The starting design was a 125-residue nanobody against an acyl carrier protein from Rhizobiaceae.

Target: MTTDTLKTEIIRHIAEYSDANADDITGSSMVDDLGIHSLELAELVMELEEKYDIEIETDSVESWNSLKTVDDIVAAVRAMLTAKAM

Starting nanobody: QVQLVESGGGVVQTGDSLMLSCTVSGHTSSTDNYGWFRQTPRKQREFVAAIMQKIRITIYGNSVKGRFTVSRDNAKNMVYLRMNSLKPEDTAVYFCAVAKNPYEEVVDEDNYDYWGQGTQVTVSS

Backbone model:
């Protein structure tokens, strides 16, 4: 079993914004298909920023429009955590 | 296949600024990640900076954060590294590289598929 603790945690947070069961959400899932649009995405990003004590590019709607899949969100959080640890 | 060529290296003084360019050609994609790494003879290759194009994030190593800026010109297919407030410790061969997988860690040199040959930067006291 491949274990990605960060991805699993992020999926659980995403599930709070969606009717989908966390078990049915995958990295390739489109946030739009999960019902997560601009406002919900902004709230989700701010929640993740607080939880992980990171700062994702939050001052541009176009930046958030680049986060189309669950894997995109995971990659953003992971990149900022890695940068913080350096 | 992708080809990368660095330019703009040279000898400068402590406190100077320098801009490196990386010319990218071949089969590129809007989801490619670009990275800058540097190498000295006594250390393993060090991550400097990266652009994650798909998600529009830039990443910097701690030793260069606040002094270096990575950017991309999509129209010219160029990647830049602006280096301000240079120190002798910045002396190295600088490499640009491209990673085709948008989701792999950009700080890990093993995730980069194509590399330039490098350009020397020497910062004198």
């Amino acid at each position: 079993m491949t274990t990605d603790t960060l991805k699993t945690e992020i999926i659980r947070h995403i599930a709070e914004y969606s009717d989908a069961n966390a078990d049915d959400i995958t990295g390739s899932s489109m946030v739009d298909d999960l019902g997560i649009h601009s406002l919900e995405l902004a709230e989700l990003v701010m929640e993740l920023e607080e939880k992980y004590d990171i700062e994702i590019e939050t001052d541009s709607v176009e930046s958030w429009n680049s986060l189309k899949t669950v894997d995109d969100i995971v990659a953003a959080v992971r990149a900022m955590l890695t940068a913080k640890a350096m | 296949q992708v080809q990368l060529v660095e330019s703009g290296g040279g000898v400068v003084q402590t406190g100077d600024s320098l801009m490196l360019s990386c010319t990218v050609s071949g089969h590129t994609s809007s989801t490619d990640n670009y990275g800058w790494f540097r190498q000295t003879p006594r250390k393993q290759r060090e991550f400097v900076a990266a652009i994650m194009q798909k998600i529009r994030i830039t990443i910097y190593g701690n030793s260069v954060k606040g002094r270096f800026t990575v950017s991309r010109d999509n129209a010219k297919n160029m990647v830049y590294l602006r280096m301000n407030s240079l120190k002798p410790e910045d002396t190295a061969v600088y490499f640009c590289a491209v990673a085709k997988n948008p989701y792999e860690e950009v700080v890990d040199e093993d995730n980069y598929d194509y590399w330039g040959q490098g350009t020397q930067v020497t910062v004198s006291s």

All structures and binding effects described here were computed, and none was measured. Numbering runs sequentially along each chain, without an antibody scheme.

The binder's CDR2 lay across a largely helical surface: Lys54 formed a salt bridge with target Asp72, while Ile55, Arg56, Ile57 and Ile59 covered a patch from target Ser66 to Ala79. In CDR3, Tyr103 also met target Asp72, and Glu105 and Val107 sat around target Thr82. Framework residues Phe47 and Asn62 touched the target's terminal Met86.

## Variant 1: Tyr103 and Val107

The binder's tyrosine 103 and valine 107 were both mutated to methionine. The tyrosine had rested against target Asp71 and Asp72, hydrogen bonding to the latter, and the valine against target Thr82 and Met86. With these mutations, predicted affinity fell sharply. Met103 only grazed target Asp71 and Ala75, while Met107 added target Ala83. The lost tyrosine contacts were a likely cause, though the mutations were not separated.

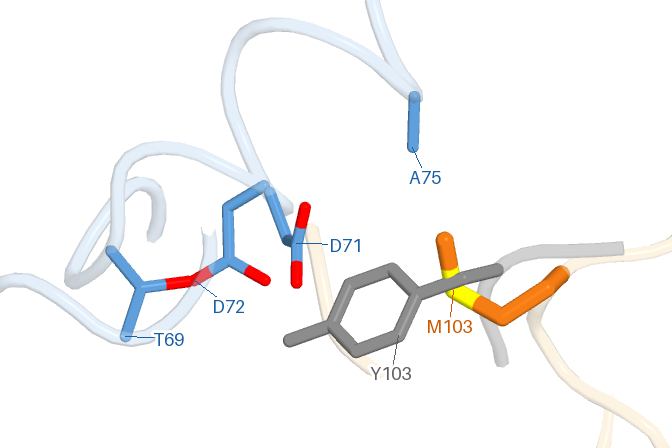
Tyrosine 103 to methionine near target Asp71, Asp72 and Ala75, with the old side chain gray, the new one orange and target residues blue. Each close-up shows one of several predicted models, with close polar atoms joined by dashes; some don't hold up in repeat predictions, and the text doesn't count them.

## Variant 2: Lys54

Lysine 54, the salt-bridge partner of target Asp72, was mutated to phenylalanine. Predicted binding went down steeply. No reliable pose emerged, so the cost of replacing a charge pair with a hydrophobic ring could only be inferred.

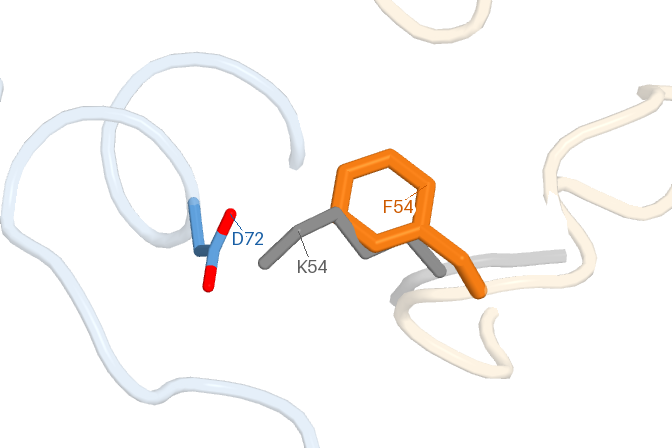
Lysine 54 to phenylalanine, with target Asp72.

## Variant 3: Glu105

Glutamate 105, which touched target Arg78 and hydrogen bonded to target Thr82, was mutated to glutamine. Checked in silico, it looked like a wash. The amide kept both interactions, suggesting that the negative charge was dispensable.

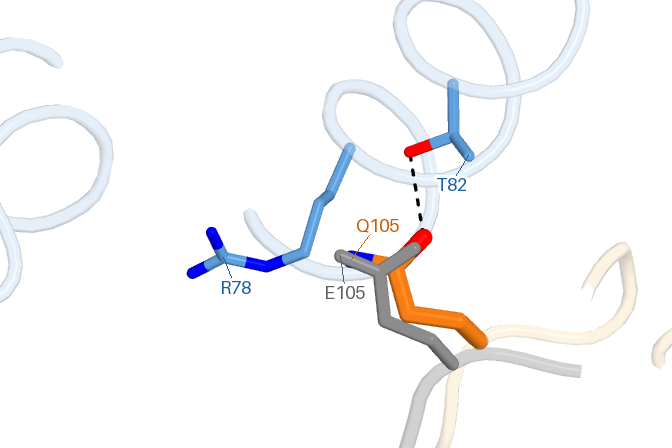
Glutamate 105 to glutamine, with target Arg78 and Thr82.

## Variant 4: Ile55

Isoleucine 55, nestled among target Leu67, Asp72, Ala75 and Ala76, was mutated to valine. The modelled interface became weaker. Valine, one carbon smaller, missed both alanines, and gains elsewhere, such as binder Met52 meeting target Ala75, apparently did not compensate.

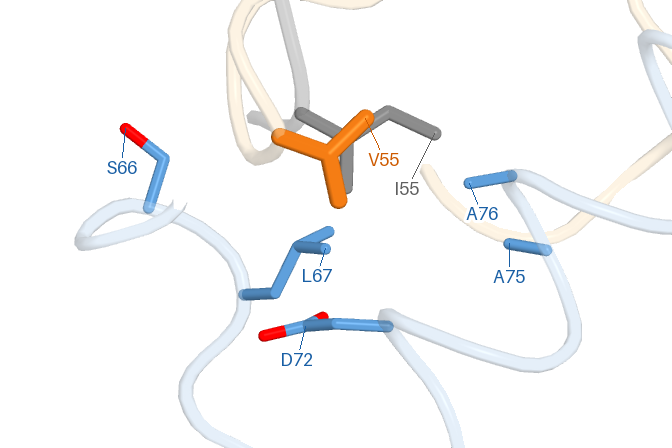
Isoleucine 55 to valine, with target Leu67, Asp72, Ala75 and Ala76.

## Variant 5: Tyr103 and Glu105

This variant combined tyrosine 103 to arginine with glutamate 105 to tryptophan. The old residues had hydrogen bonded to target Asp72 and Thr82, respectively. It was predicted to fall far short of the current lead, still the starting design. Its pose was too uncertain to read contacts from, and neither mutation could be singled out.

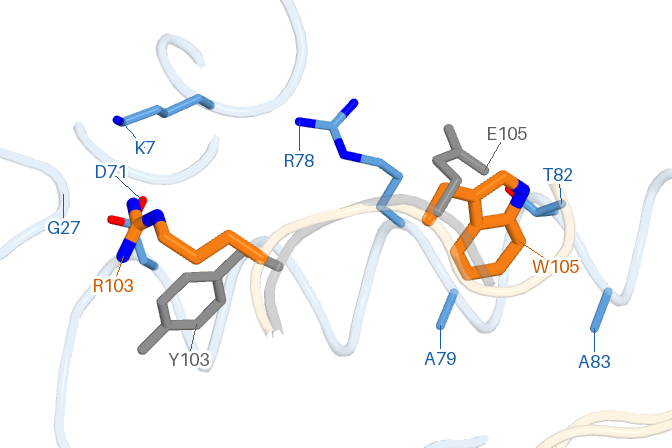
Tyrosine 103 to arginine and glutamate 105 to tryptophan, overlaid on the earlier pose, with target Asp71, Arg78 and Thr82.

## Variant 6: Lys54

Lysine 54, paired with target Asp72, was mutated to leucine. With leucine there, computed affinity dropped a long way. The new side chain merely brushed target Ser66 and Asp72, probably leaving a nonpolar group by the carboxylate with little packing in return.

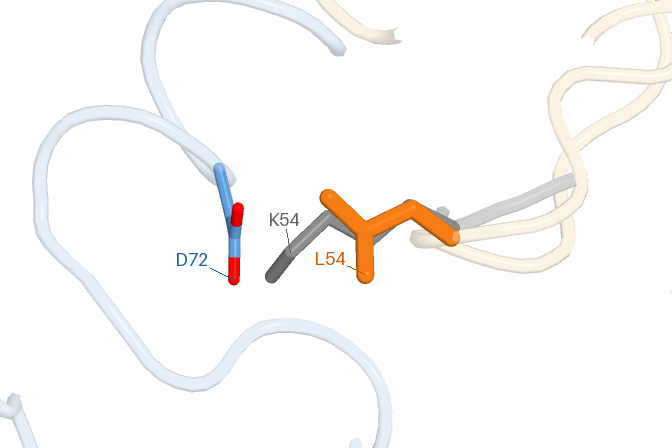
Lysine 54 to leucine, with target Asp72.

## Variant 7: Lys54

Mutating lysine 54 to serine replaced the same partner of target Asp72 with a small polar residue. Predicted binding went down. Ser54 scarcely reached target Ser66, and binder Tyr103 lost its hydrogen bond to target Asp72. New contacts from binder Thr58 and Tyr60 to target Glu57 may have cushioned the loss.

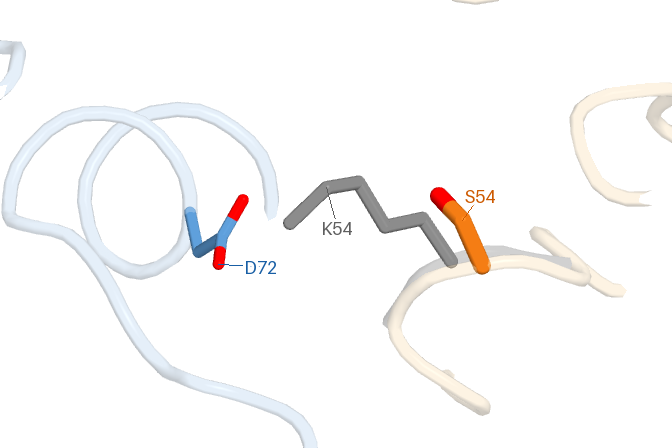
Lysine 54 to serine, with target Asp72.

## Variant 8: Tyr103

Tyrosine 103, which lay against target Asp71 and Asp72, was mutated to asparagine. In silico, this looked like a downgrade. Asn103 made no lasting contact, suggesting that a polar group was not enough without the ring's reach and packing surface.

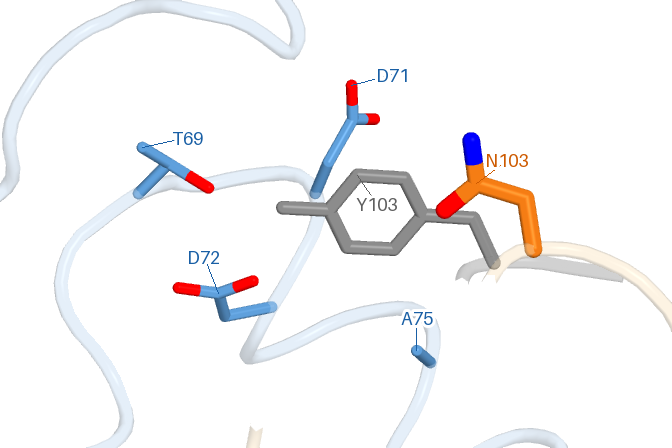
Tyrosine 103 to asparagine, with target Asp71, Asp72 and Ala75.

## Variant 9: Ile59

Isoleucine 59, resting on target Ala79, was mutated to valine. The modelled interface became stronger, and this variant became the current lead. Val59 kept that contact, while target Glu57 gained a backbone hydrogen bond with binder Thr58, packing from binder Tyr60 and a salt bridge with binder Lys65. The smaller side chain may have let this edge settle against the target loop, although some of these contacts had also appeared in variants that did not improve.

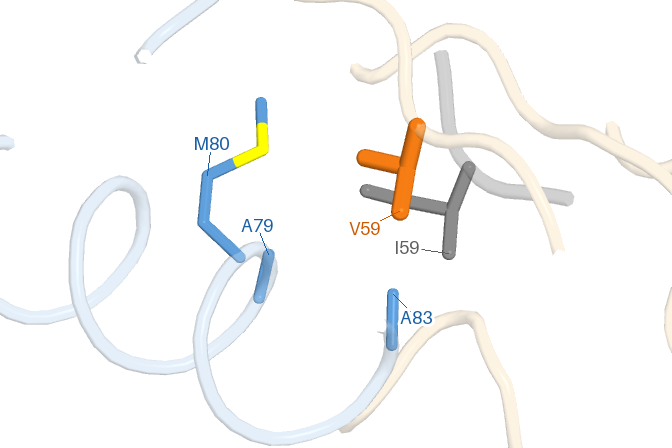
Isoleucine 59 to valine, with target Ala79, Met80 and Ala83.

## Variant 10: Val107

Valine 107, now touching target Thr82, Ala83 and Met86, was mutated to asparagine. The variant underperformed the current lead in the predictions. Asn107 lost target Ala83, and its amide probably suited this mostly nonpolar patch poorly.

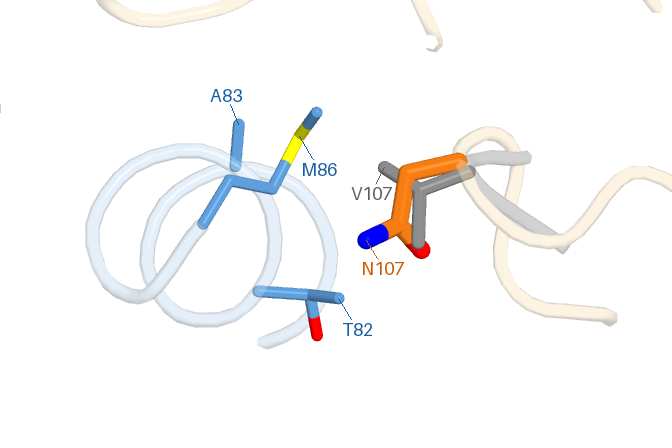
Valine 107 to asparagine, with target Thr82, Ala83 and Met86.

## Variant 11: Glu105

Glutamate 105 was mutated to asparagine. In the current lead it had a salt bridge with target Arg78 and a hydrogen bond to target Thr82. Predicted affinity climbed, and the mutation was carried forward. Asn105 gave up the salt bridge but still touched both residues and held the hydrogen bond. Nearby packing shifted: binder Met52 replaced Ile55 on target Ala75, and binder Val59 reached target Met80. Since glutamine had made little difference, shorter length probably mattered more than charge, though the backgrounds differed.

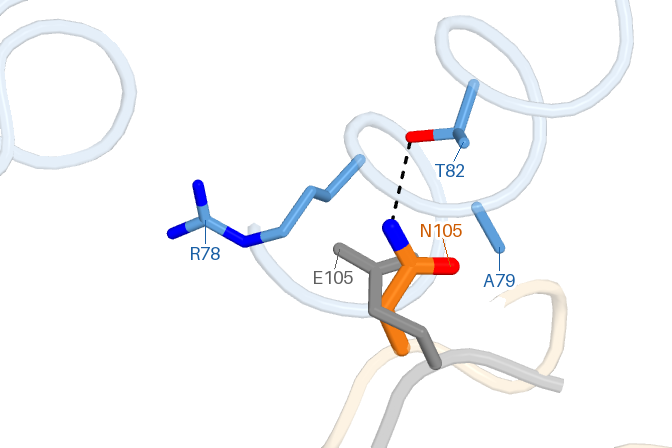
Glutamate 105 to asparagine, with target Arg78, Ala79 and Thr82.

## Variant 12: Val106 and Asp108

Valine 106 to proline was paired with aspartate 108 to leucine. The valine had only skimmed target Ala79, and the aspartate had no consistent contact. Predicted binding went up, and both mutations joined the current lead. Pro106 sat against target Ala79, Leu108 lightly touched target Thr82 and Met86, and binder Arg56 gained a backbone hydrogen bond with target Asp59. Binder Asn105 no longer touched target Arg78. Proline may have stiffened the loop, or shedding a negative charge may have suited this acidic target; their shares were unresolved.

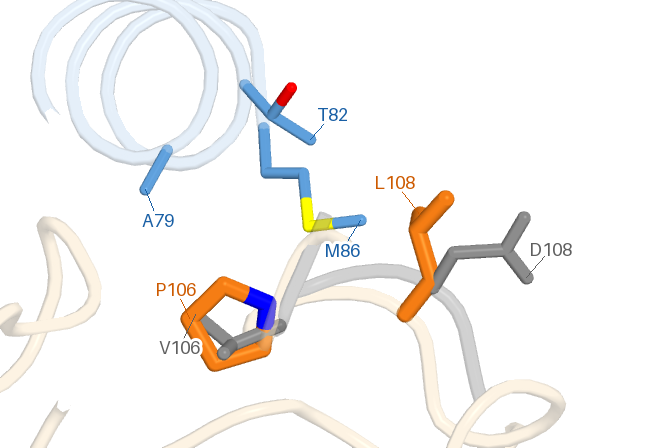
Valine 106 to proline and aspartate 108 to leucine, with target Ala79, Thr82 and Met86.

## Variant 13: Ile55

Isoleucine 55, in contact with target Leu67, Asp72 and Ala76, was mutated to leucine. The computed result looked like a tie, so isoleucine stayed. Leucine kept the same partners, suggesting that size mattered more than branching.

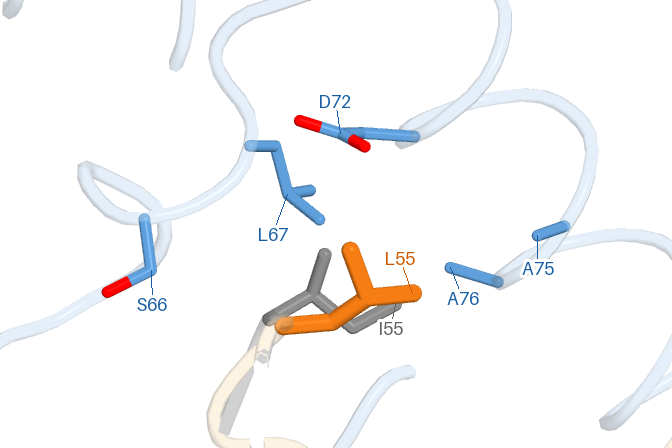
Isoleucine 55 to leucine, with target Leu67, Asp72 and Ala76.

## Variant 14: Ile57

The binder's isoleucine 57, by now against target Ile56 and Thr58, was mutated to valine. The modelled interface became neither stronger nor weaker, and the mutation was not kept. Val57 retained only target Ile56, so the other contact apparently contributed little.

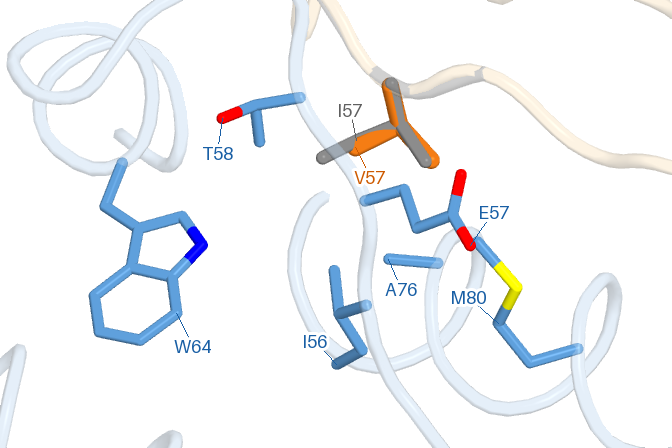
Isoleucine 57 to valine, with target Ile56, Thr58 and Trp64.

## Variant 15: Lys54 and Thr58

Lysine 54 to tyrosine was combined with threonine 58 to alanine. The lysine had paired with target Asp72, and the threonine's backbone had hydrogen bonded to that of target Glu57. The variant was predicted to perform like the current lead, which was retained. Tyr54 hardly touched target Ser66 and Asp72. Ala58 kept the backbone bond and met target Asp59, while binder Arg56 gained a hydrogen bond to target Ser60. Either these gains offset the lost salt bridge or the broader interface now depended less on it; both readings were plausible.

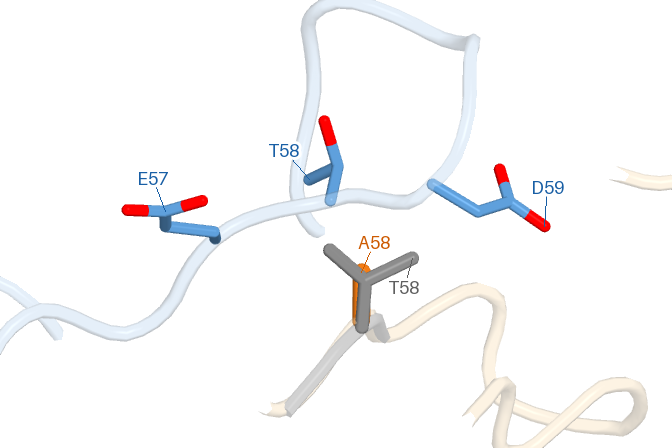
Threonine 58 to alanine, with target Glu57, Thr58 and Asp59.

## Variant 16: Ala99

Alanine 99, which had no stable contact with the target, was mutated to leucine. Predicted affinity was preserved, and alanine stayed. Leu99 also made no regular contact, which probably explained the indifference.

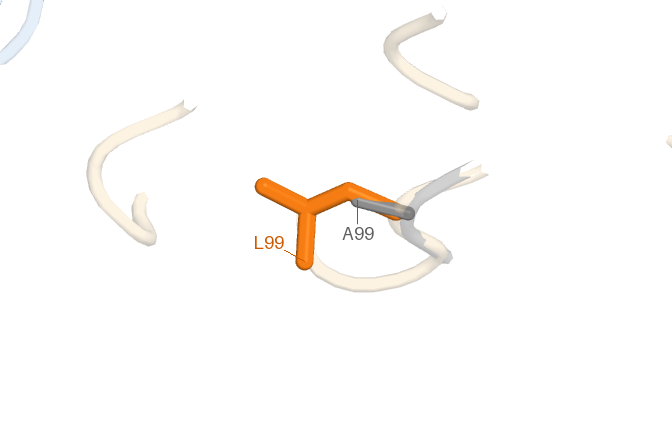
Alanine 99 to leucine, with no target residue near enough to draw.

## The resulting design

The best design was variant 12, carrying isoleucine 59 to valine, glutamate 105 to asparagine, valine 106 to proline and aspartate 108 to leucine. It was predicted to bind far better than the starting design, with a confidently modelled interface.

Final nanobody: QVQLVESGGGVVQTGDSLMLSCTVSGHTSSTDNYGWFRQTPRKQREFVAAIMQKIRITVYGNSVKGRFTVSRDNAKNMVYLRMNSLKPEDTAVYFCAVAKNPYENPVLEDNYDYWGQGTQVTVSS

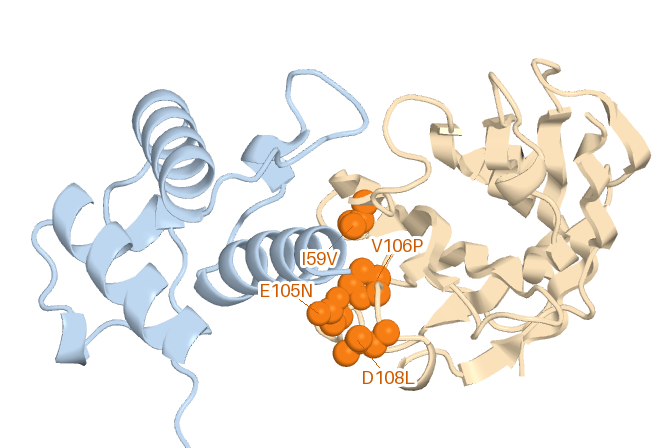
The final complex, with the target pale blue, the binder pale orange and the mutated side chains as orange spheres.

## What the target favored

Around target Asp72, the predictions favored a salt bridge from binder Lys54 and a ring and hydrogen bond from binder Tyr103. Along the helix they favored nonpolar binder residues of suitable size: isoleucine or leucine at 55, and valine at 59 and 107. A short amide at 105 suited target Thr82, and binder Pro106 and Leu108 helped as a pair. The target's acidic loop from Glu55 to Asp59 was held by backbone hydrogen bonds from binder positions 56 and 58 and by the positive charges of binder Arg56 and Lys65.

The predictions argued against shortening position 55 to valine, replacing the tyrosine at 103, or putting a polar asparagine at 107. Replacing binder Lys54 was also best avoided, having been tolerated only in the improved design and alongside alanine at 58.